# Mutating a nanobody against a BolA family protein

A tyrosine projects from a helix of the target, a BolA family transcriptional regulator from an Omnitrophica bacterium. An arginine and a lysine share that helix, and a loop and a strand complete the site. The binder is a 115-residue nanobody. Every structure and outcome here is computed, and none has been checked by experiment.

Target: MLSKDKIEEILYQSINVDRLVIMDDSAKHTGHAESVKSGGGHFAIHIVSDDFIGKTRVQRHKMIYTVLNDYMGQDIHALAIKAQTMAELEQK

Starting nanobody: QVQLQESGGGLVQPGGSLRLSCAASGSIFGIGLMGWYRQPPGKQREWVATIFSIGELEYADSVKGRFAISRDNAKNTVYLQMNDLKPEDTAVYYCNAFGNGRDSWGQGTQVTVSS

Predicted starting complex, target first:
Amino acid sequence: MLSKDKIEEILYQSINVDRLVIMDDSAKHTGHAESVKSGGGHFAIHIVSDDFIGKTRVQRHKMIYTVLNDYMGQDIHALAIKAQTMAELEQK
Amino acid sequence: QVQLQESGGGLVQPGGSLRLSCAASGSIFGIGLMGWYRQPPGKQREWVATIFSIGELEYADSVKGRFAISRDNAKNTVYLQMNDLKPEDTAVYYCNAFGNGRDSWGQGTQVTVSS
Repeated sequence: MLSKDKIEEILYQSINVDRLVIMDDSAKHTGHAESVKSGGGHFAIHIVSDDFIGKTRVQRHKMIYTVLNDYMGQDIHALAIKAQTMAELEQK
Repeated sequence: QVQLQESGGGLVQPGGSLRLSCAASGSIFGIGLMGWYRQPPGKQREWVATIFSIGELEYADSVKGRFAISRDNAKNTVYLQMNDLKPEDTAVYYCNAFGNGRDSWGQGTQVTVSS
């Protein structure tokens, strides 16, 4: 079973992370007919990195999907991503 | 491998509507996002809209308020509802999916907006 600690480890190995918060929402969806039928985990990631400078939201999502490729589909059923640069985080 | 099959293109008058469909099959396990791109005559392919794995939507500024992307998970099909069509929307429209570490593309469907 994939843990948020493992996702964190993988992201730090592949992206120059300034800030990272991962929520494992899988327990909230356990017992839903859709969640039980799908069998996958639900995660939310807030990641801050200057590796995202010059990249669109779609491109930033693709970066994260590529890093987590071995887990997409079976271990990760739904993945919410908020990907910012340090400058974007500081603007508000 | 993911196979994408588009339909719904055609000729329409300005102000009209079309609905494009894109059916996904094959190794659909692991798809993280799906979307639509278009290639106007003589121009590079440009992004139109994306639906993310959690159902969140994003649109190019040029189509906001006129186009709507949606998904039917039971049919593994993504739709693009195009309203208030303009001549500048004339293009070959391509369905895209990103998953299994790569992009997959449909063959494209022609949309022509002309009087």

Numbering runs sequentially along each chain, with no antibody scheme. Initially, CDR1 meets the target's tyrosine, Y65, CDR2 reaches target R57 and the strand, and CDR3 lies by target K62 and N69. Each step mutates the current lead, meaning the best design so far, and is compared with it.

## 1. F29H

When you put F29H into the binder, predicted affinity holds. In CDR1, the phenylalanine rests against target G73, whereas the more polar histidine only grazes G73 and M72. That loop contact seems to matter little, and the starting design remains the lead.

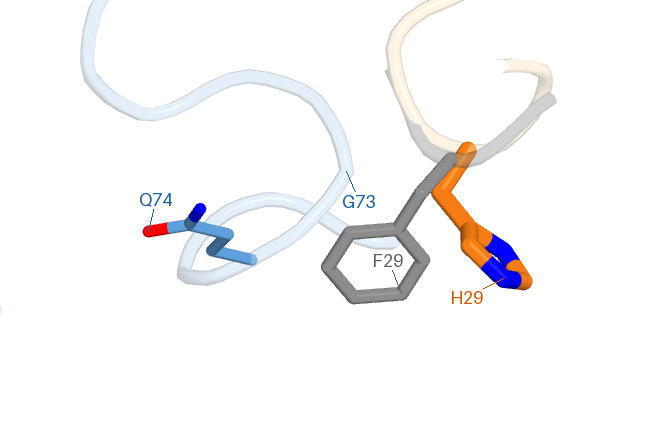
F29H near target G73 and Q74, with the old side chain gray, the new one orange and target residues blue. In every panel, a dashed line is a polar contact in that particular model; the discussion ignores those that don't recur across predictions.

## 2. I54P

With I54P in place, predicted binding rises, and this becomes the current lead. The CDR2 isoleucine covers target A78, L79 and A80, while proline keeps only A80, and binder L33 also loses target K62. Shrinking contacts don't explain a gain, though proline may stiffen the loop in a useful shape.

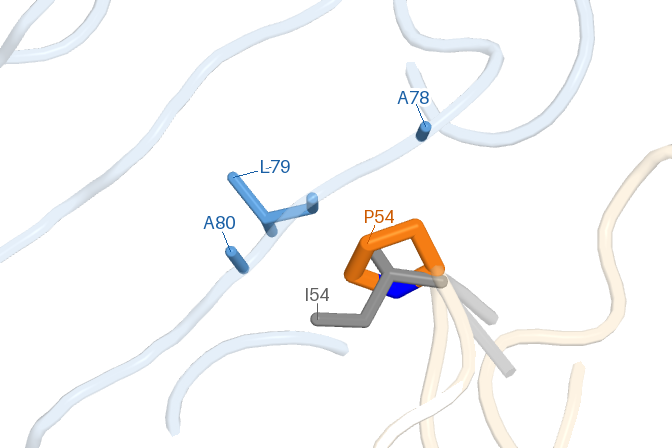
I54P beside target A78, L79 and A80.

## 3. G32L and S53M

As far as modelled binding goes, G32L with S53M is detrimental, so neither is kept. Both new side chains pack against target Y65 and M72, with methionine also reaching H77 and A78. However, hydrogen bonds disappear between binder 32 and target Y65, binder 53 and target L79, and binder G101 and target N69. The added packing may not repay those losses.

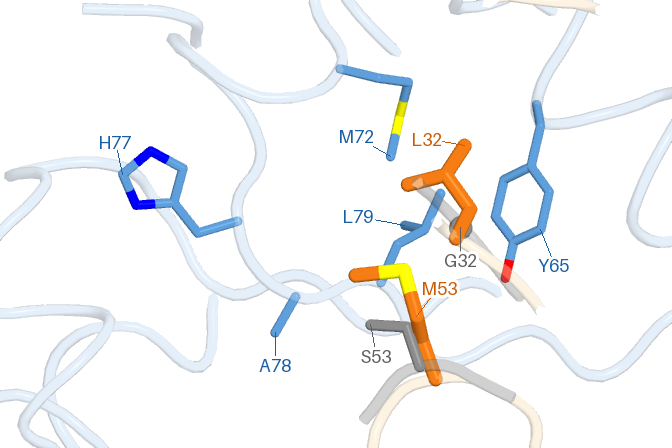
S53M and G32L among target Y65, M72, H77, A78 and L79.

## 4. L57W, G101Q and D103N

Put simply, L57W, G101Q and D103N are predicted to make this binder stick far less tightly. Binder 57 only skims target R57 either way, and Q101 adds packing on target T66 and N69. In CDR3, N103 reduces a salt bridge with target K62 to a hydrogen bond. The lost charge is a plausible cause, but it isn't isolated.

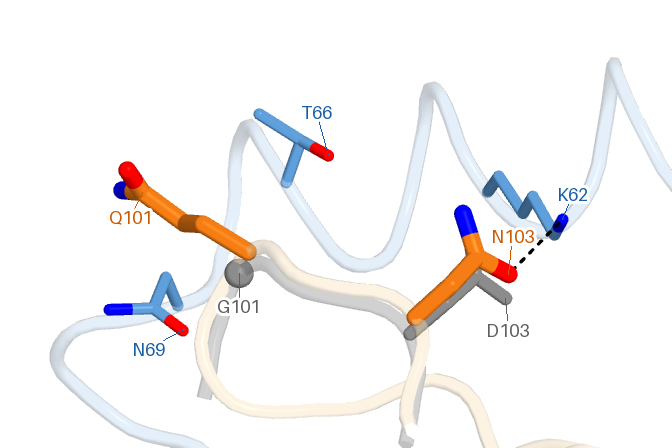
G101Q and D103N with target K62, T66 and N69.

## 5. E56P

When E56P goes into the binder, expected affinity falls. The CDR2 glutamate forms a salt bridge with target R57, which proline can only lean on. Binder E58 picks up a bridge to that arginine, apparently without making up the difference. This suggests an acid is useful at 56 itself, although proline also constrains the backbone.

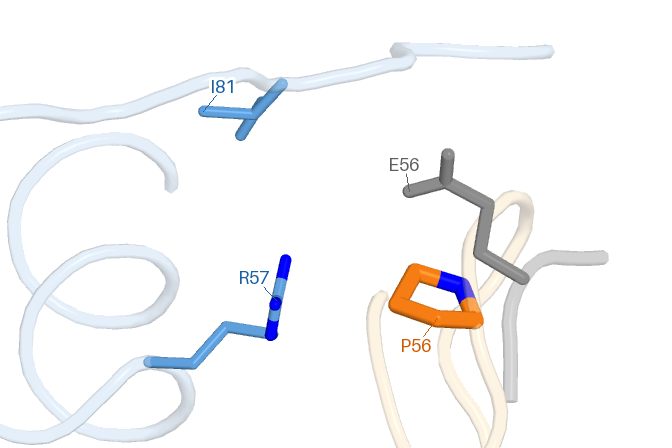
E56P near target R57 and I81.

## 6. F52A, S53I and F98P

With F52A, S53I and F98P in place, predicted binding drops sharply, and the binder can't be placed reliably. In the lead, binder F52 covers target R57, V58 and H61, and binder F98 covers target K62 and Y65. Stripping both rings from the helix probably hurts, but S53's hydrogen-bonding hydroxyl goes too.

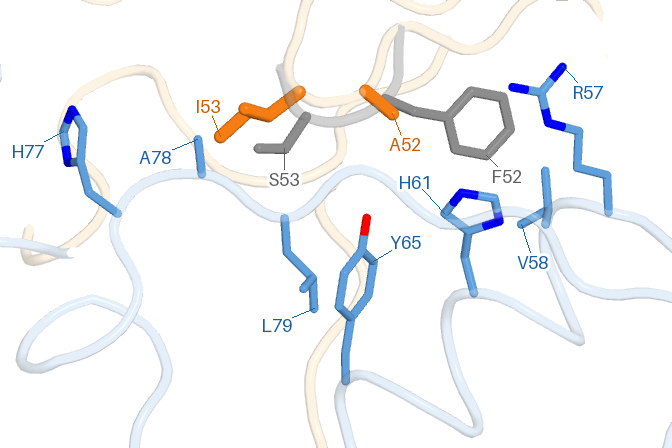
F52A and S53I laid onto the earlier pose, near target R57, V58, H61, Y65 and L79.

## 7. L33Y

For modelled binding, L33Y is strongly detrimental. The CDR1 leucine sits against target Y65, and tyrosine spreads onto V58, H61 and K62 as well. Touching more is not necessarily fitting better: the larger ring may crowd the helix or bury its hydroxyl without a partner.

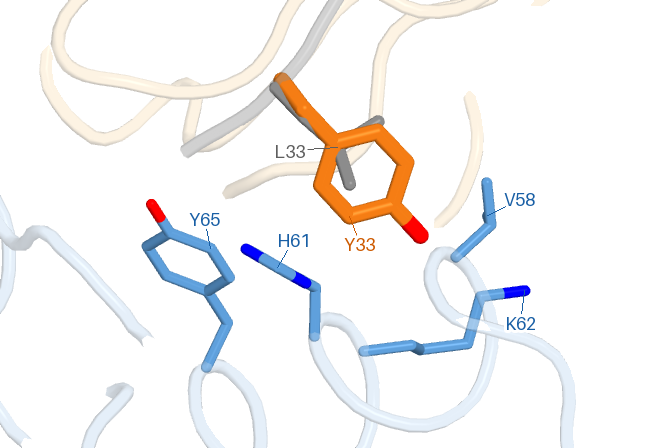
L33Y against target V58, H61, K62 and Y65.

## 8. L33P, P54I and L57I

L33P, P54I and L57I together are expected to loosen the binder's grip. P33 still meets target Y65 and I54 still meets target A80, while I57 makes no lasting contact. Y65 trades its hydrogen bond with binder G32 for one with binder S53. Undoing the helpful proline at 54 could account for the decline, as could reshaping CDR1.

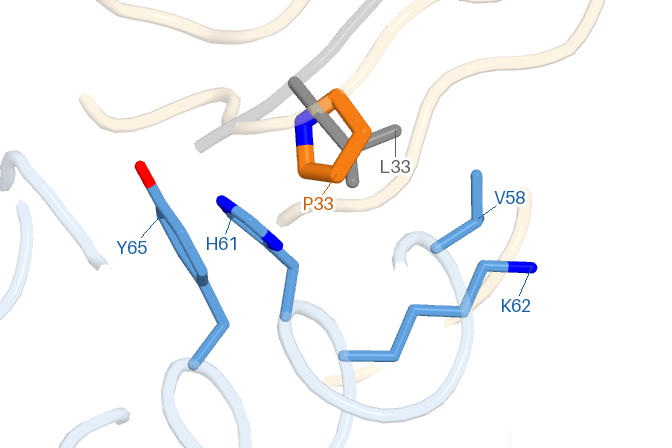
L33P with target V58, H61, K62 and Y65.

## 9. E56D, G99Y and G101F

Put E56D, G99Y and G101F into the binder and predicted affinity rises, so all three enter the current lead. D56 keeps the salt bridge to target R57. In CDR3, Y99 packs on target M72 and hydrogen-bonds to its backbone, where glycine had no steady contact. F101 gives up a backbone bond to target N69 to lie across T66 and N69.

Binder I31 also settles against target M72 and H77 and takes over the backbone bond to Y65 from binder G32, while P54 leaves target A80. Better coverage of the target's loop may help, though no mutation can claim the credit alone.

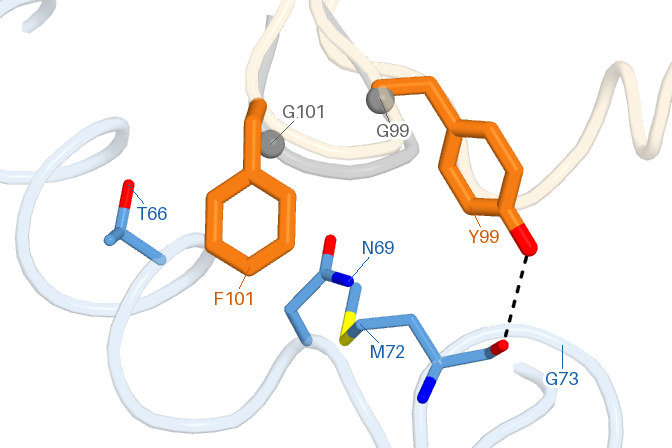
G101F and G99Y beside target T66, N69, M72 and G73.

## 10. E58R

With E58R in place, computed binding falls steeply. Both CDR2 side chains pack against target R57, but arginine puts a positive charge where a negative one stood. Repulsion is the likely explanation.

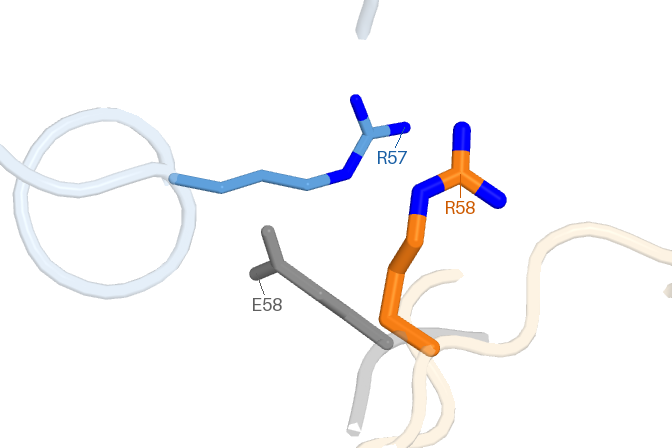
E58R next to target R57.

## 11. N100G and F101A

As far as predicted binding goes, N100G with F101A is neutral, and the lead stays. In CDR3, G100 loses asparagine's hydrogen bonds to target N69. A101 gives up packing on T66 and N69 but bonds to N69 through its backbone. These side chains look dispensable, perhaps because the backbone can substitute.

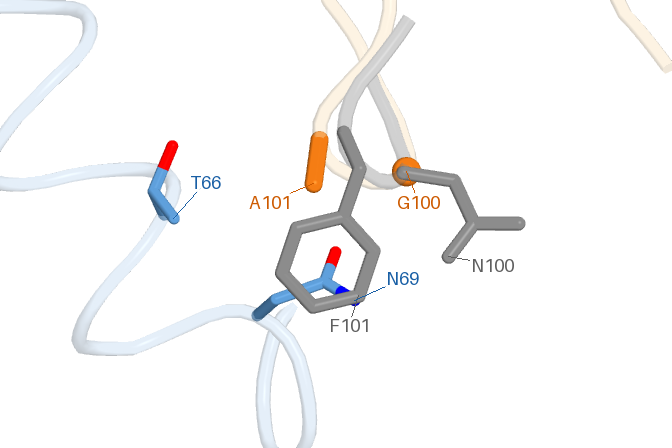
F101A and N100G by target T66 and N69.

## 12. G32L and R102E

Put simply, G32L and R102E make this binder stick more tightly in the model, and both join the current lead. Binder 32 only brushes target Y65 before and after, 102 has no steady contact, and binder I31 gains target L79. The contacts explain little, though a more negative binder might suit this basic helix. G32L also appeared in the weaker design of step 3, so it isn't reliably helpful.

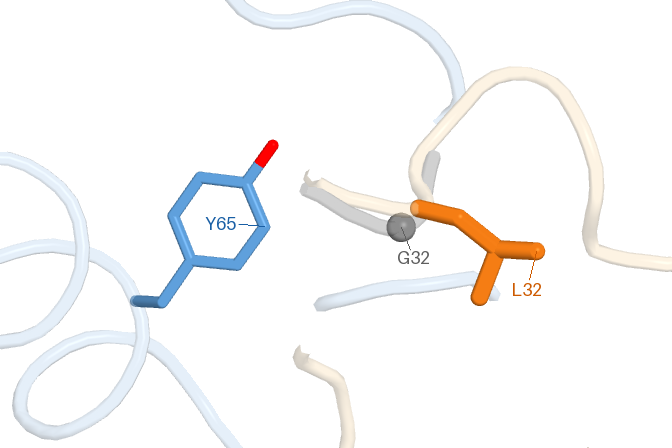
G32L near target Y65.

## 13. D56W and F98D

When you introduce D56W and F98D, predicted affinity plunges and no trustworthy complex emerges. Tryptophan removes the acid paired with target R57, while aspartate replaces the ring lying on target K62 and Y65. Either could be damaging, since each discards the chemistry its spot was using.

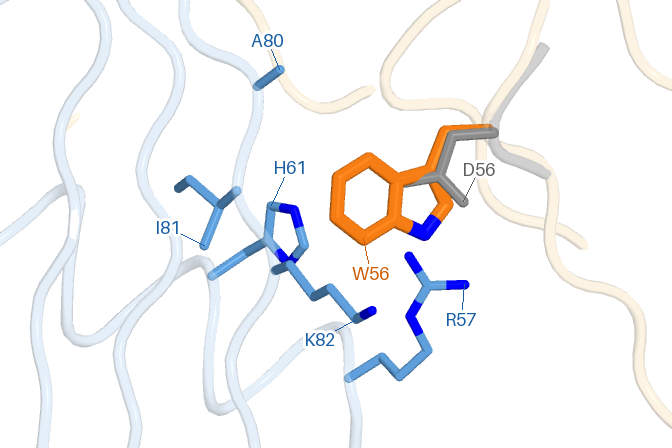
D56W laid onto the earlier pose, with target R57, H61, A80, I81 and K82.

## 14. I28S and D56E

With I28S and D56E in place, expected binding falls. Binder 28, in CDR1, hardly reaches target G73 in either form, and both acids at 56 pair with target R57. The contacts don't account for the drop. Aspartate's shorter reach may fit better, or isoleucine may support CDR1.

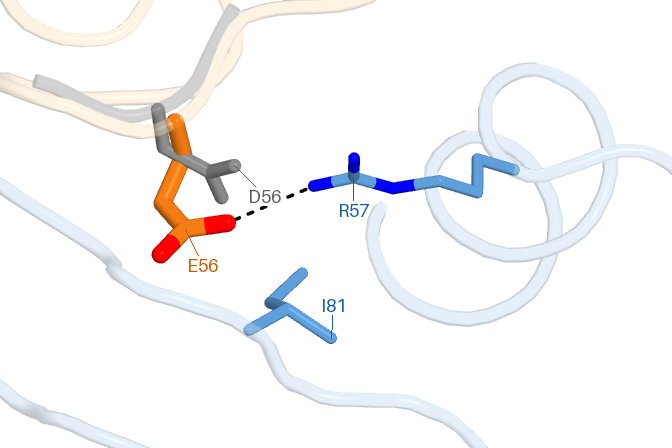
D56E near target R57 and I81.

## 15. L33W and D103F

For predicted binding, L33W with D103F is severely detrimental, leaving the binder's position uncertain. Tryptophan replaces a leucine nestled against target H61 and Y65, and phenylalanine cannot form the salt bridge to target K62. Crowding at 33 would agree with step 7, and the lost charge with step 4.

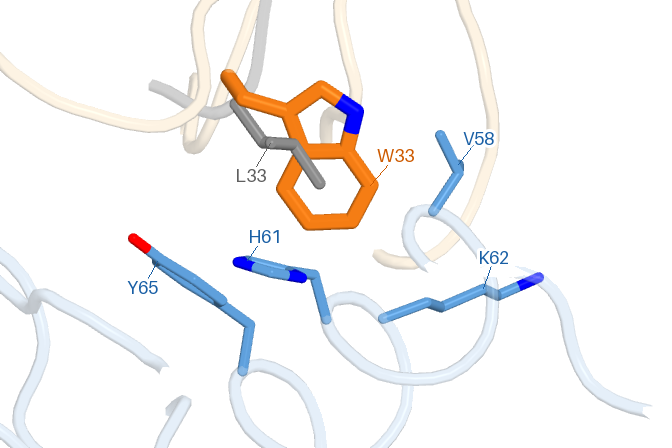
L33W with target V58, H61, K62 and Y65.

## 16. F52L and D103N

F52L and D103N are predicted to make the binder hold on much less tightly. L52 retains target R57, V58 and H61 and adds a backbone bond to H61, while N103 again leaves only a hydrogen bond to target K62. Neutralizing 103 is a recurring suspect, though leucine also lacks phenylalanine's broad, flat face.

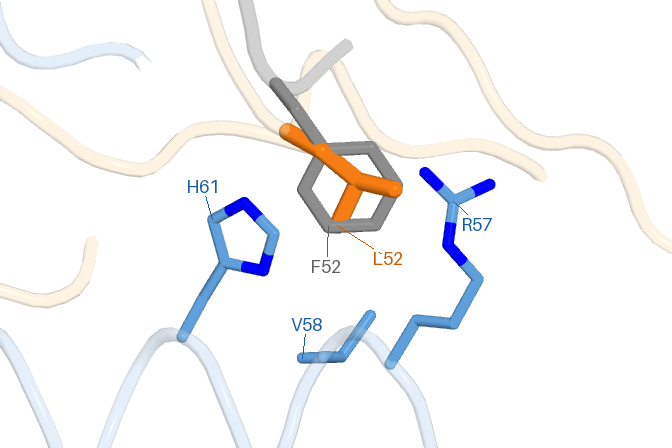
F52L against target R57, V58 and H61.

## 17. I31M, T50L and E58Q

When I31M, T50L and E58Q go in, modelled affinity falls sharply. M31 stays on the target's loop but loses A78, L79 and the backbone bond to Y65. L50 meets target V58 as threonine did, and uncharged Q58 scarcely reaches target R57. The losses at 31 and 58 are both plausible causes.

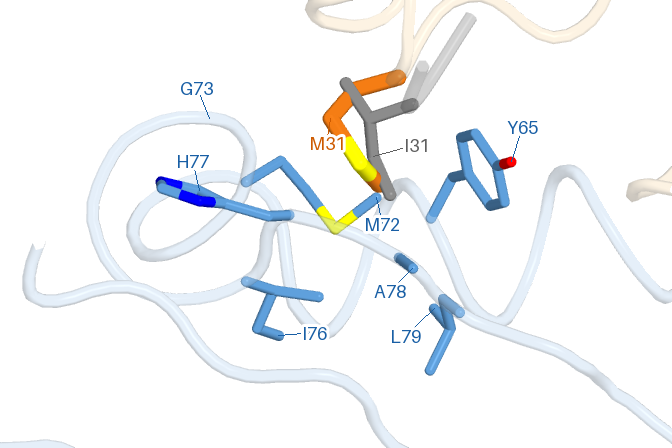
I31M among target Y65, M72, G73, I76, H77, A78 and L79.

## 18. F52R, D56P and Y99F

With F52R, D56P and Y99F in place, predicted binding collapses, and the model finds no convincing arrangement. The mutations put a positive charge where a ring met target R57, remove an acid paired with that arginine, and delete the tyrosine hydroxyl near target M72. Their separate costs are unknown.

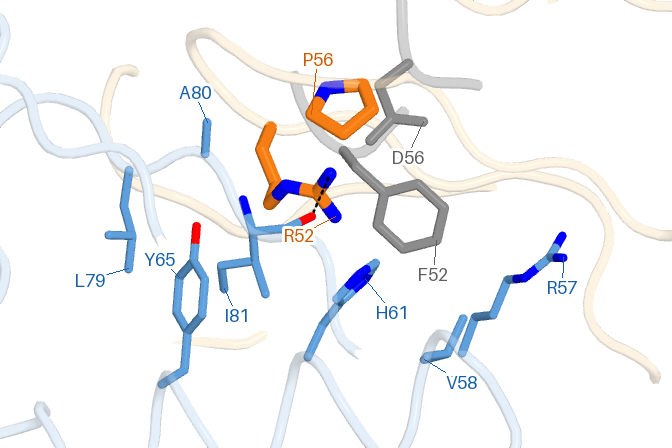
F52R and D56P laid onto the earlier pose, near target R57, V58, H61 and Y65.

## What this target wants

The best design is the lead from step 12, carrying G32L, I54P, E56D, G99Y, G101F and R102E. It is predicted to bind far better than the start, with a confidently modelled interface.

Final nanobody: QVQLQESGGGLVQPGGSLRLSCAASGSIFGILLMGWYRQPPGKQREWVATIFSPGDLEYADSVKGRFAISRDNAKNTVYLQMNDLKPEDTAVYYCNAFYNFEDSWGQGTQVTVSS

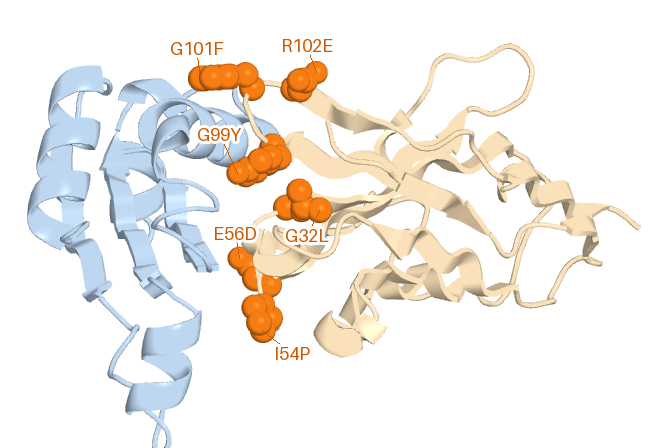
The final complex, with the target pale blue, the binder pale orange and the mutated side chains as orange spheres.

The predictions favor acids facing the helix's positive charges: binder D56 and E58 at target R57, and binder D103 at target K62. They also favor binder F52 over target V58 and H61, F98 over target K62 and Y65, and a medium-sized leucine at 33 against target Y65. Binder I31 and Y99 cover the loop around target M72, and proline suits 54. Evidence for 31, 52, 98, 99 and 103 comes only from combined mutations, so it is less certain.

Binder 29, 100 and 101 appear tolerant. The predictions argue against large aromatics at 33, a positive charge at 58, and stripping away the acids or the rings at 52 and 98.